Side-chain edits to a nanobody against an Alternaria EthD domain-containing protein

A glutamate on a loop stood out at this site on the EthD domain-containing protein from Alternaria, a negative charge beside a largely hydrophobic stretch of strand and helix. All structures and binding effects described here were computed, and experiments might show something different.

Target sequence: MPGATAIVLYPRKEGSTFDKEYYLKTHMPLAMKHWGPHGLKSYAVSELSADGPYSISSVMEFDSQEAVGKAMQDPGTKEIMDDVKNFTNSEPILVHGNIIGTS

Starting nanobody sequence: QLQLVETGGGLVKPGGSLRLSCVVSGFLNPLSSLAWVRQAPGKELEWVSDIKLAGGVTKYADSVKGRFTISTDNAKNTLYLQMSSLKPEDTAVYYCARESLLKKGEYDYWGQGTQVTVSS

Modelled complex:
Amino acid sequence: MPGATAIVLYPRKEGSTFDKEYYLKTHMPLAMKHWGPHGLKSYAVSELSADGPYSISSVMEFDSQEAVGKAMQDPGTKEIMDDVKNFTNSEPILVHGNIIGTS
Amino acid sequence: QLQLVETGGGLVKPGGSLRLSCVVSGFLNPLSSLAWVRQAPGKELEWVSDIKLAGGVTKYADSVKGRFTISTDNAKNTLYLQMSSLKPEDTAVYYCARESLLKKGEYDYWGQGTQVTVSS
């Protein structure tokens, strides 16, 4: 069965900052710790091109949309969200959906 | 841009009921909490109730428990506050607000407010 994608985007705004080392070494492992048991399979973090509206993306593959929903409700999700202030002052945008095709 | 617009305020007699609506437009992070916050004339802002979008968990201030019900209708992108057994001390401007994802306990998006007046 195709899984689901969850995408986190961090807006690029005047005065925004982002600690990439912390994000990769601390925040994303924290997310995997709490969301791995709910079917988070993998993630890819990108530094986005400077002329666009977002600076950083994380593309996550989950087993299903149901898994994404359970991950969002997990008690550890509070810890993940509380950690955001430690690497950025930019509020993340979270979108997600079923995978409807691959190549 | 996230925008919040309240409607449904008005003048009501003690013991009456009123339903407030907050229409949400723009992107709303699914991990958000939405709240009703009120301000009586000359008083500080008072948190009334909130709801977490993920899972629908609700909380209420002691002063409104059993009388007010917060809910959402995702199909209409609308937050509600059903108020019953209204008292004169419920008179206030009622705001719909979103709790900041970065600064807990603070609200970063607010509606314009809707006036509720409970009076004979």
């Amino acid at each position: 069965m195709p899984g689901a994608t969850a995408i986190v985007l961090y807006p690029r705004k005047e005065g925004s900052t982002f600690d990439k080392e912390y994000y990769l070494k601390t925040h994303m492992p924290l997310a995997m710790k709490h969301w791995g048991p709910h079917g988070l399979k993998s993630y890819a973090v990108s530094e986005l091109s400077a002329d666009g509206p977002y600076s950083i993306s994380s593309v996550m593959e989950f087993d299903s949309q149901e898994a994404v929903g359970k991950a969002m409700q997990d008690p550890g999700t509070k810890e993940i969200m509380d950690d955001v202030k430690n690497f950025t002052n930019s509020e993340p945008i979270l979108v997600h959906g079923n995978i409807i095709g691959t190549s | 841009q996230l925008q919040l617009v309240e409607t449904g305020g008005g003048l009501v007699k003690p013991g009456g009921s009123l339903r407030l609506s907050c229409v949400v437009s723009g992107f709303l992070n699914p991990l958000s909490s939405l709240a009703w916050v009120r301000q009586a004339p000359g008083k500080e802002l008072e948190w009334v109730s909130d709801i977490k979008l993920a899972g629908g968990v609700t909380k209420y201030a002691d002063s409104v428990k059993g009388r007010f019900t917060i809910s959402t209708d995702n199909a209409k992108n609308t937050l509600y506050l059903q108020m019953s057994s209204l008292k004169p001390e419920d008179t206030a401007v009622y705001y719909c607000a979103r709790e900041s994802l970065l600064k807990k306990g603070e609200y970063d998006y607010w509606g314009q407010g809707t006036q509720v007046t409970v009076s004979s």

In the starting model that glutamate, Glu91, formed a salt bridge with the binder's Arg98 and touched Leu101 and Leu102, all in CDR3. From CDR1, Phe27 lay on the target strand at Ile93 and Val95, while Pro30 and Leu31 sat between strand and helix. Each candidate was compared with the reference, meaning the best design up to that point.

Against the reference, the Leu31Asn candidate lost heavily on predicted affinity. The CDR1 leucine had rested against the target's Met72, Thr77, Met81 and Leu94, and with asparagine the binder could not be placed reliably. A polar amide was probably a poor match for so greasy a patch.

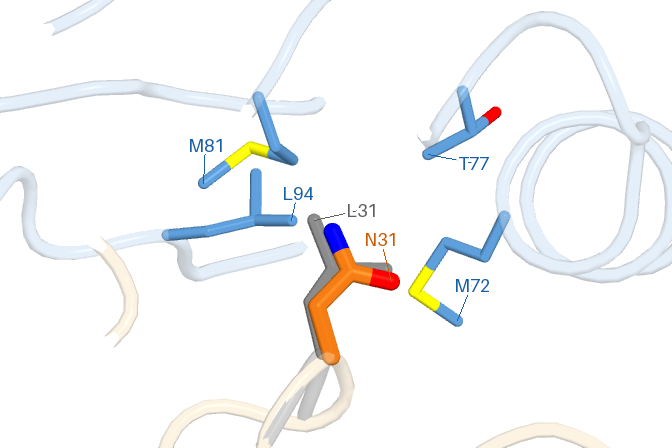
Leu31Asn laid onto the earlier pose, with the old side chain gray, the new one orange and target residues Met72, Thr77, Met81 and Leu94 blue. Dashes in these pictures mark polar contacts in a single prediction; some don't hold up in repeat predictions, and the text doesn't count them.

Leu31Tyr, at the same position, seemed to leave modelled affinity far lower. Again no dependable pose emerged, so there were no new contacts to inspect. The ring may have been too bulky for the space that leucine filled.

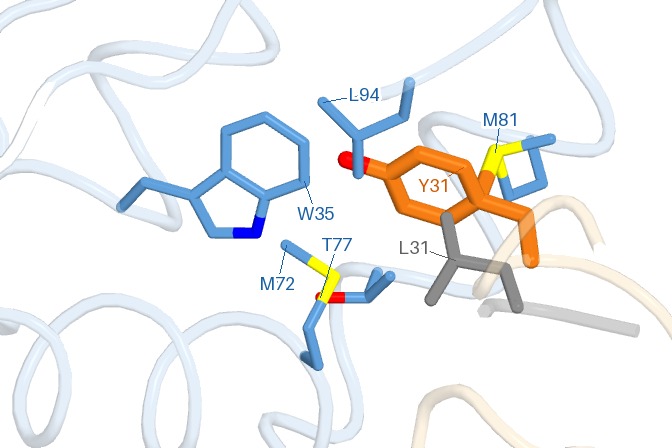
Leu31Tyr among target residues Trp35, Met72, Thr77, Met81 and Leu94.

Asn29Trp in CDR1 was predicted to be a wash. The asparagine's hydrogen bond to the backbone of target Pro92 disappeared, and tryptophan found no lasting partner. New hydrogen bonds to target Glu91, from the binder's Ser100 and the backbone of Leu101, may have compensated. Asparagine was retained.

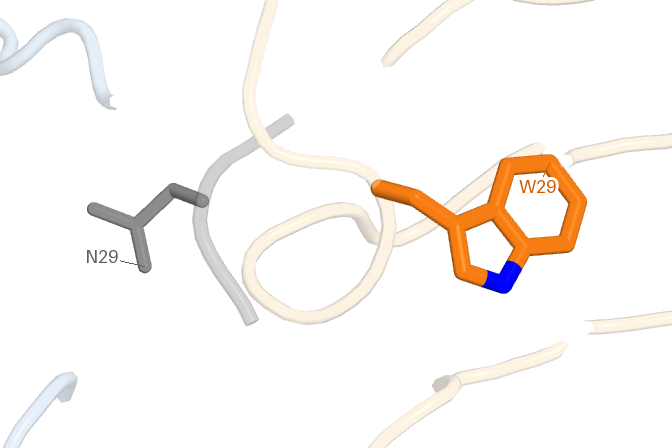
Asn29Trp, with the old binder laid onto the new pose and no target residue near enough to draw.

Candidate Lys104Ala showed a loss in computed affinity. This CDR3 lysine had sat near the target's Lys78, so removing it might have eased repulsion, yet the alanine variant had no trustworthy pose. The contacts did not explain the loss.

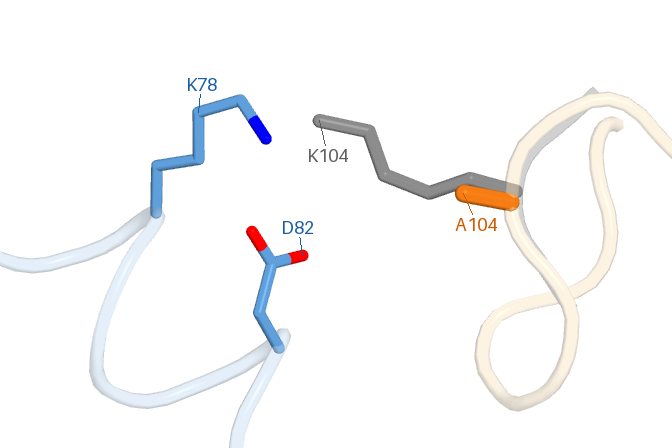
Lys104Ala near target residues Lys78 and Asp82.

Set against the reference, Gly55Tyr won on predicted affinity by a wide margin. The CDR2 glycine had only grazed target Gln73, whereas tyrosine lay along the helical residues Gln73, Thr77, Lys78 and Met81. Its ring probably covered surface that glycine had left bare. The binder's Asn29 also gained a hydrogen bond to the backbone of target Leu94, although the Arg98 salt bridge and CDR1's contacts with target Met72 were lost. This candidate became the reference.

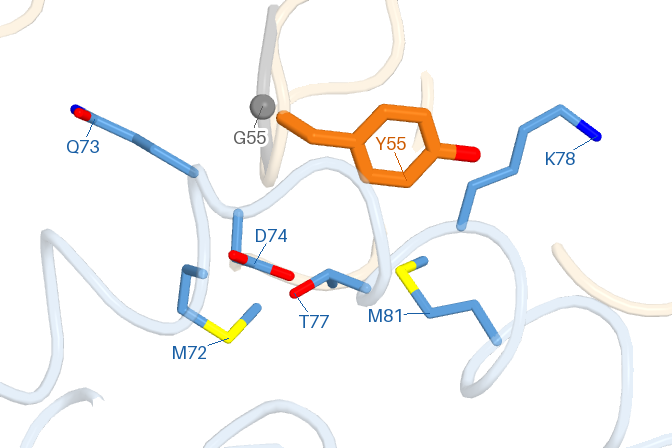
Gly55Tyr beside target residues Gln73, Thr77, Lys78 and Met81, with the old binder laid onto the new pose.

It appeared that Leu101Phe left expected affinity higher. In CDR3, phenylalanine touched the target's Met81, Glu91 and Pro92 as leucine had, but without the backbone hydrogen bond to Glu91. That glutamate instead gained a hydrogen bond from the binder's Asn29 and recovered its salt bridge with Arg98. A flat ring may have fitted this surface better, and the edit was carried forward.

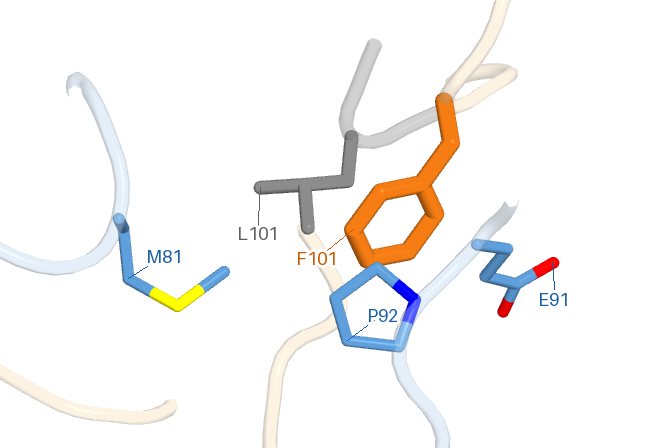
Leu101Phe with target residues Met81, Glu91 and Pro92.

Phe27Trp was likely a setback, going by the prediction. Phenylalanine had spanned Ile93 and Val95 on the target strand, but tryptophan kept only Ile93, and the binder's Asn29 lost its hydrogen bond to the Leu94 backbone. The larger ring perhaps shifted CDR1 away from the strand.

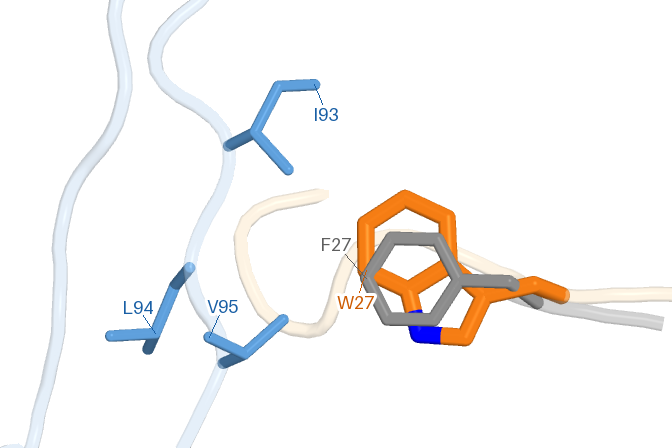
Phe27Trp over target residues Ile93, Leu94 and Val95.

Candidate Phe101Tyr brought essentially no change in computed affinity. Tyrosine stayed on the target's Glu91 and Pro92 but left Met81, and the Arg98 salt bridge dropped out. The added hydroxyl seemed to offer no net benefit, so phenylalanine stayed.

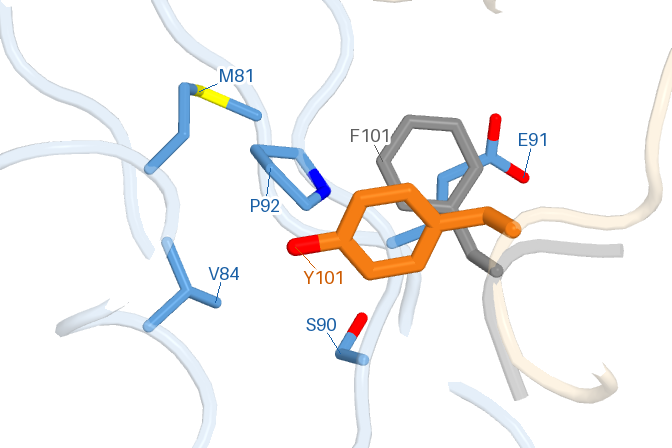
Phe101Tyr with target residues Met81, Val84, Ser90, Glu91 and Pro92.

Compared with the reference, Ser100Leu won on modelled affinity. Neither side chain at this CDR3 position held a steady contact with the target, so the effect was probably indirect. The neighbouring Phe101 gained contact with target Asn89 and Ser90, suggesting that leucine adjusted how the loop sat, although the Arg98 salt bridge was lost. The edit joined Tyr55 and Phe101 in the reference.

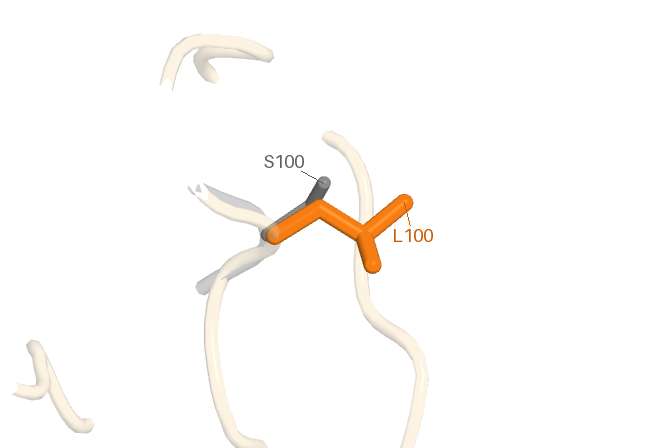
Ser100Leu, with no target residue close enough to be shown.

Ala54Ile seemed to leave predicted affinity lower. The CDR2 alanine had only brushed the target's Met72 and Gln73. Isoleucine settled against Met72, but the binder's Phe101 lost touch with target Asn89. The branched side chain may have disturbed the wider fit, though these small changes did not clearly account for the result.

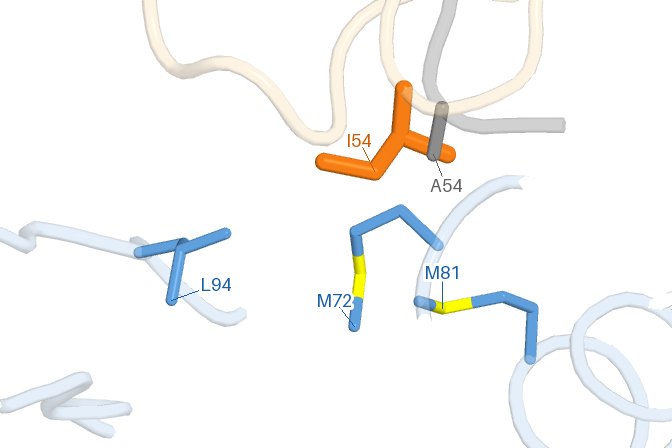
Ala54Ile near target residues Met72, Met81 and Leu94.

Asn29Asp was predicted to be a severe setback. By this stage the asparagine hydrogen-bonded to target Glu91 and to the backbone of Pro92 and Leu94, and leaned on Ile93. With aspartate the binder took a different pose, placing that residue against target Met72 and Gln73. Aspartate's side chain lacks a hydrogen-bond donor and would probably repel Glu91. The neutral tryptophan had been tolerated earlier, before this fuller network formed.

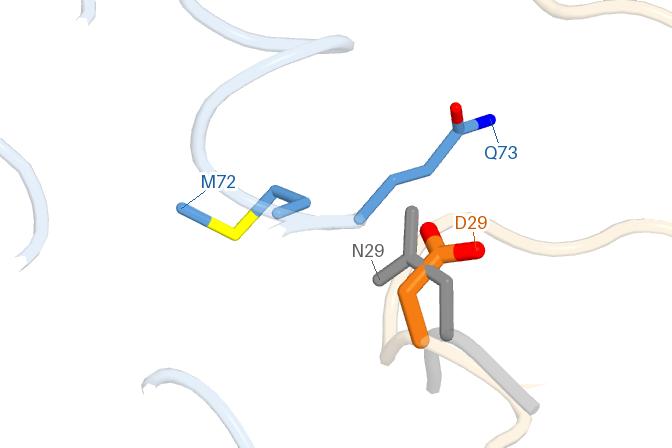
Asn29Asp with target residues Met72 and Gln73, the old binder laid onto the new pose.

Candidate Tyr55Asn gave a large loss in computed affinity. Tyrosine had covered the target's Thr77, Lys78 and Met81, while asparagine scarcely reached Met72 and Gln73. The binder's Asn29 also lost its hydrogen bond to Glu91. Like glycine, asparagine was presumably too small to cover the helix.

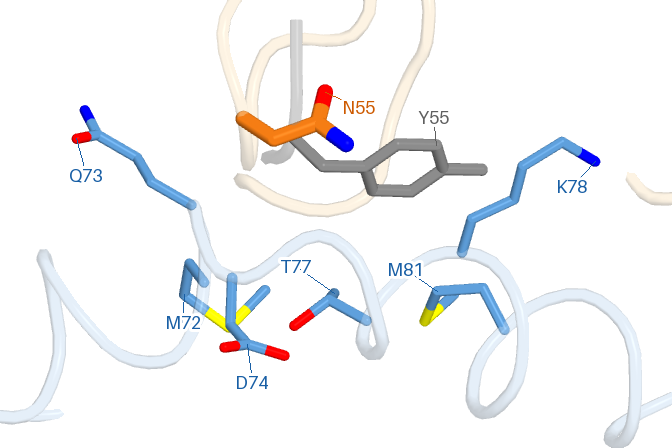
Tyr55Asn beside target residues Met72, Gln73, Thr77, Lys78 and Met81.

Against the reference, Phe27Val lost badly on predicted affinity. Valine made no lasting contact where the ring had lain across target Ile93 and Val95, and the binder's Tyr55 slipped off target Lys78. New CDR3 contacts with Glu91 and Met81 did not make up the difference. Together with the tryptophan result, this suggested that the strand suited a ring of phenylalanine's size.

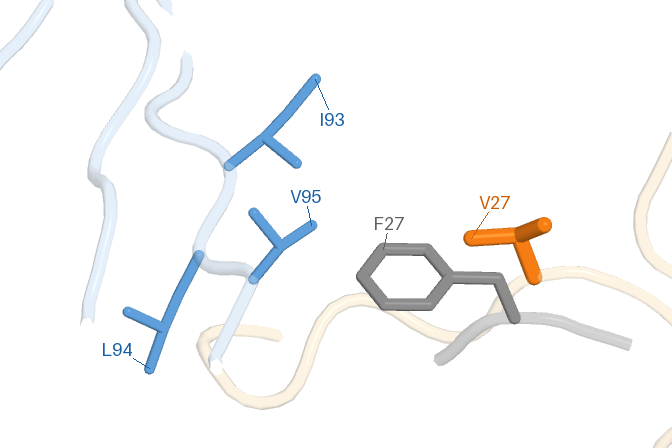
Phe27Val over target residues Ile93, Leu94 and Val95.

Leu31Tyr, repeated on the current reference, appeared to leave modelled affinity far lower. This time it could be placed, keeping leucine's contacts with target Met81, Pro92 and Leu94 and reaching Val8 as well. However, the binder's Asn29 lost its hold on Glu91 and Ile93. The ring probably fitted only at the expense of the surrounding loop.

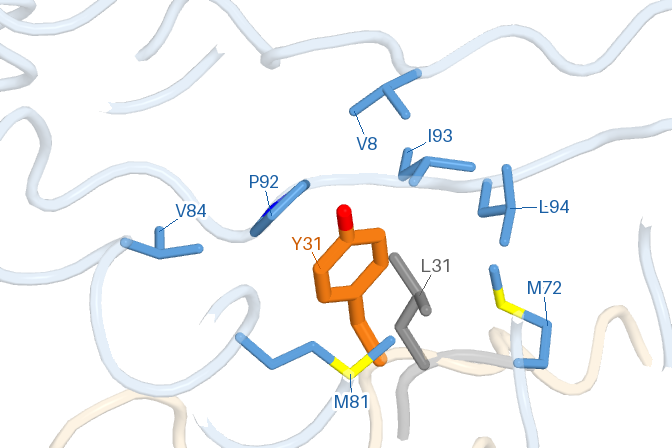
Leu31Tyr among target residues Val8, Met81, Pro92 and Leu94.

Leu31Ile was likely a setback for predicted binding. Isoleucine kept the target's Met81 and Pro92 but missed Leu94, and Asn29 again let go of Glu91 and Ile93. Since the two side chains are equal in size and similarly hydrophobic, the position of the branch probably mattered.

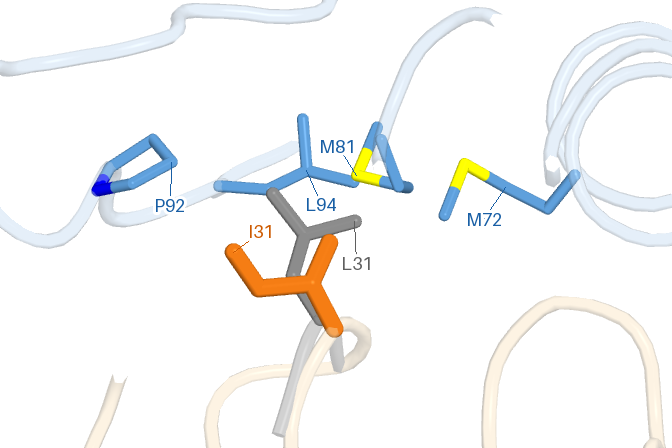
Leu31Ile with target residues Met72, Met81, Pro92 and Leu94.

Candidate Leu102Phe showed about the same computed affinity as the reference. The CDR3 leucine had touched only target Lys85, and phenylalanine added Val84, Asn89, Ser90 and Glu91. Meanwhile the binder's Phe101 gave up Asn89 and Ser90 and took over Met81 from Tyr55. Contacts seemed largely to have been redistributed, and the edit was not kept.

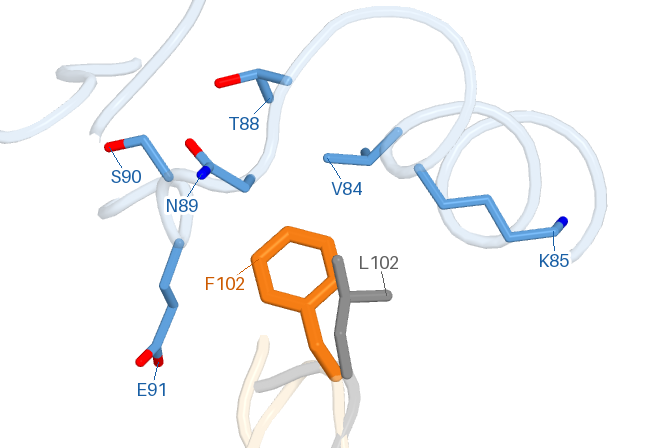
Leu102Phe with target residues Val84, Lys85, Asn89, Ser90 and Glu91.

The best design overall carried Gly55Tyr, Ser100Leu and Leu101Phe. It was predicted to bind far better than the start, and its interface was modelled with confidence.

Final nanobody sequence: QLQLVETGGGLVKPGGSLRLSCVVSGFLNPLSSLAWVRQAPGKELEWVSDIKLAYGVTKYADSVKGRFTISTDNAKNTLYLQMSSLKPEDTAVYYCARELFLKKGEYDYWGQGTQVTVSS

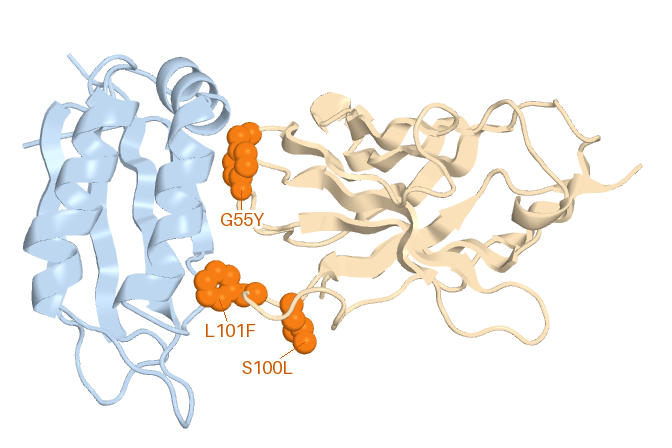
The whole final complex, with the target pale blue, the binder pale orange and the side chains that differ from the start as orange spheres.

The predictions favored a binder that covered the target's strand, helix and Glu91 loop together. Along the strand, CDR1 did best with phenylalanine at 27 over Ile93 and Val95, and leucine at 31 against Met81, Pro92 and Leu94. Between them, the neutral amide of Asn29 hydrogen-bonded to Glu91 and the target backbone. On the helix, the preference was for a large aromatic residue at binder position 55, with tyrosine lying across Thr77, Lys78 and Met81. At the loop, it was for an aromatic ring at binder position 101, either phenylalanine or tyrosine, with leucine at 100 apparently helping indirectly.

The predictions disfavored a negative charge at binder position 29, a smaller or larger side chain at 27, a polar, aromatic or differently branched one at 31, and a small one at 55. Isoleucine at 54 and alanine in place of Lys104 also fared worse, for less clear reasons. Extra contacts at an edited position were an unreliable guide when other binder residues lost theirs, and the best design did without the original salt bridge to Glu91.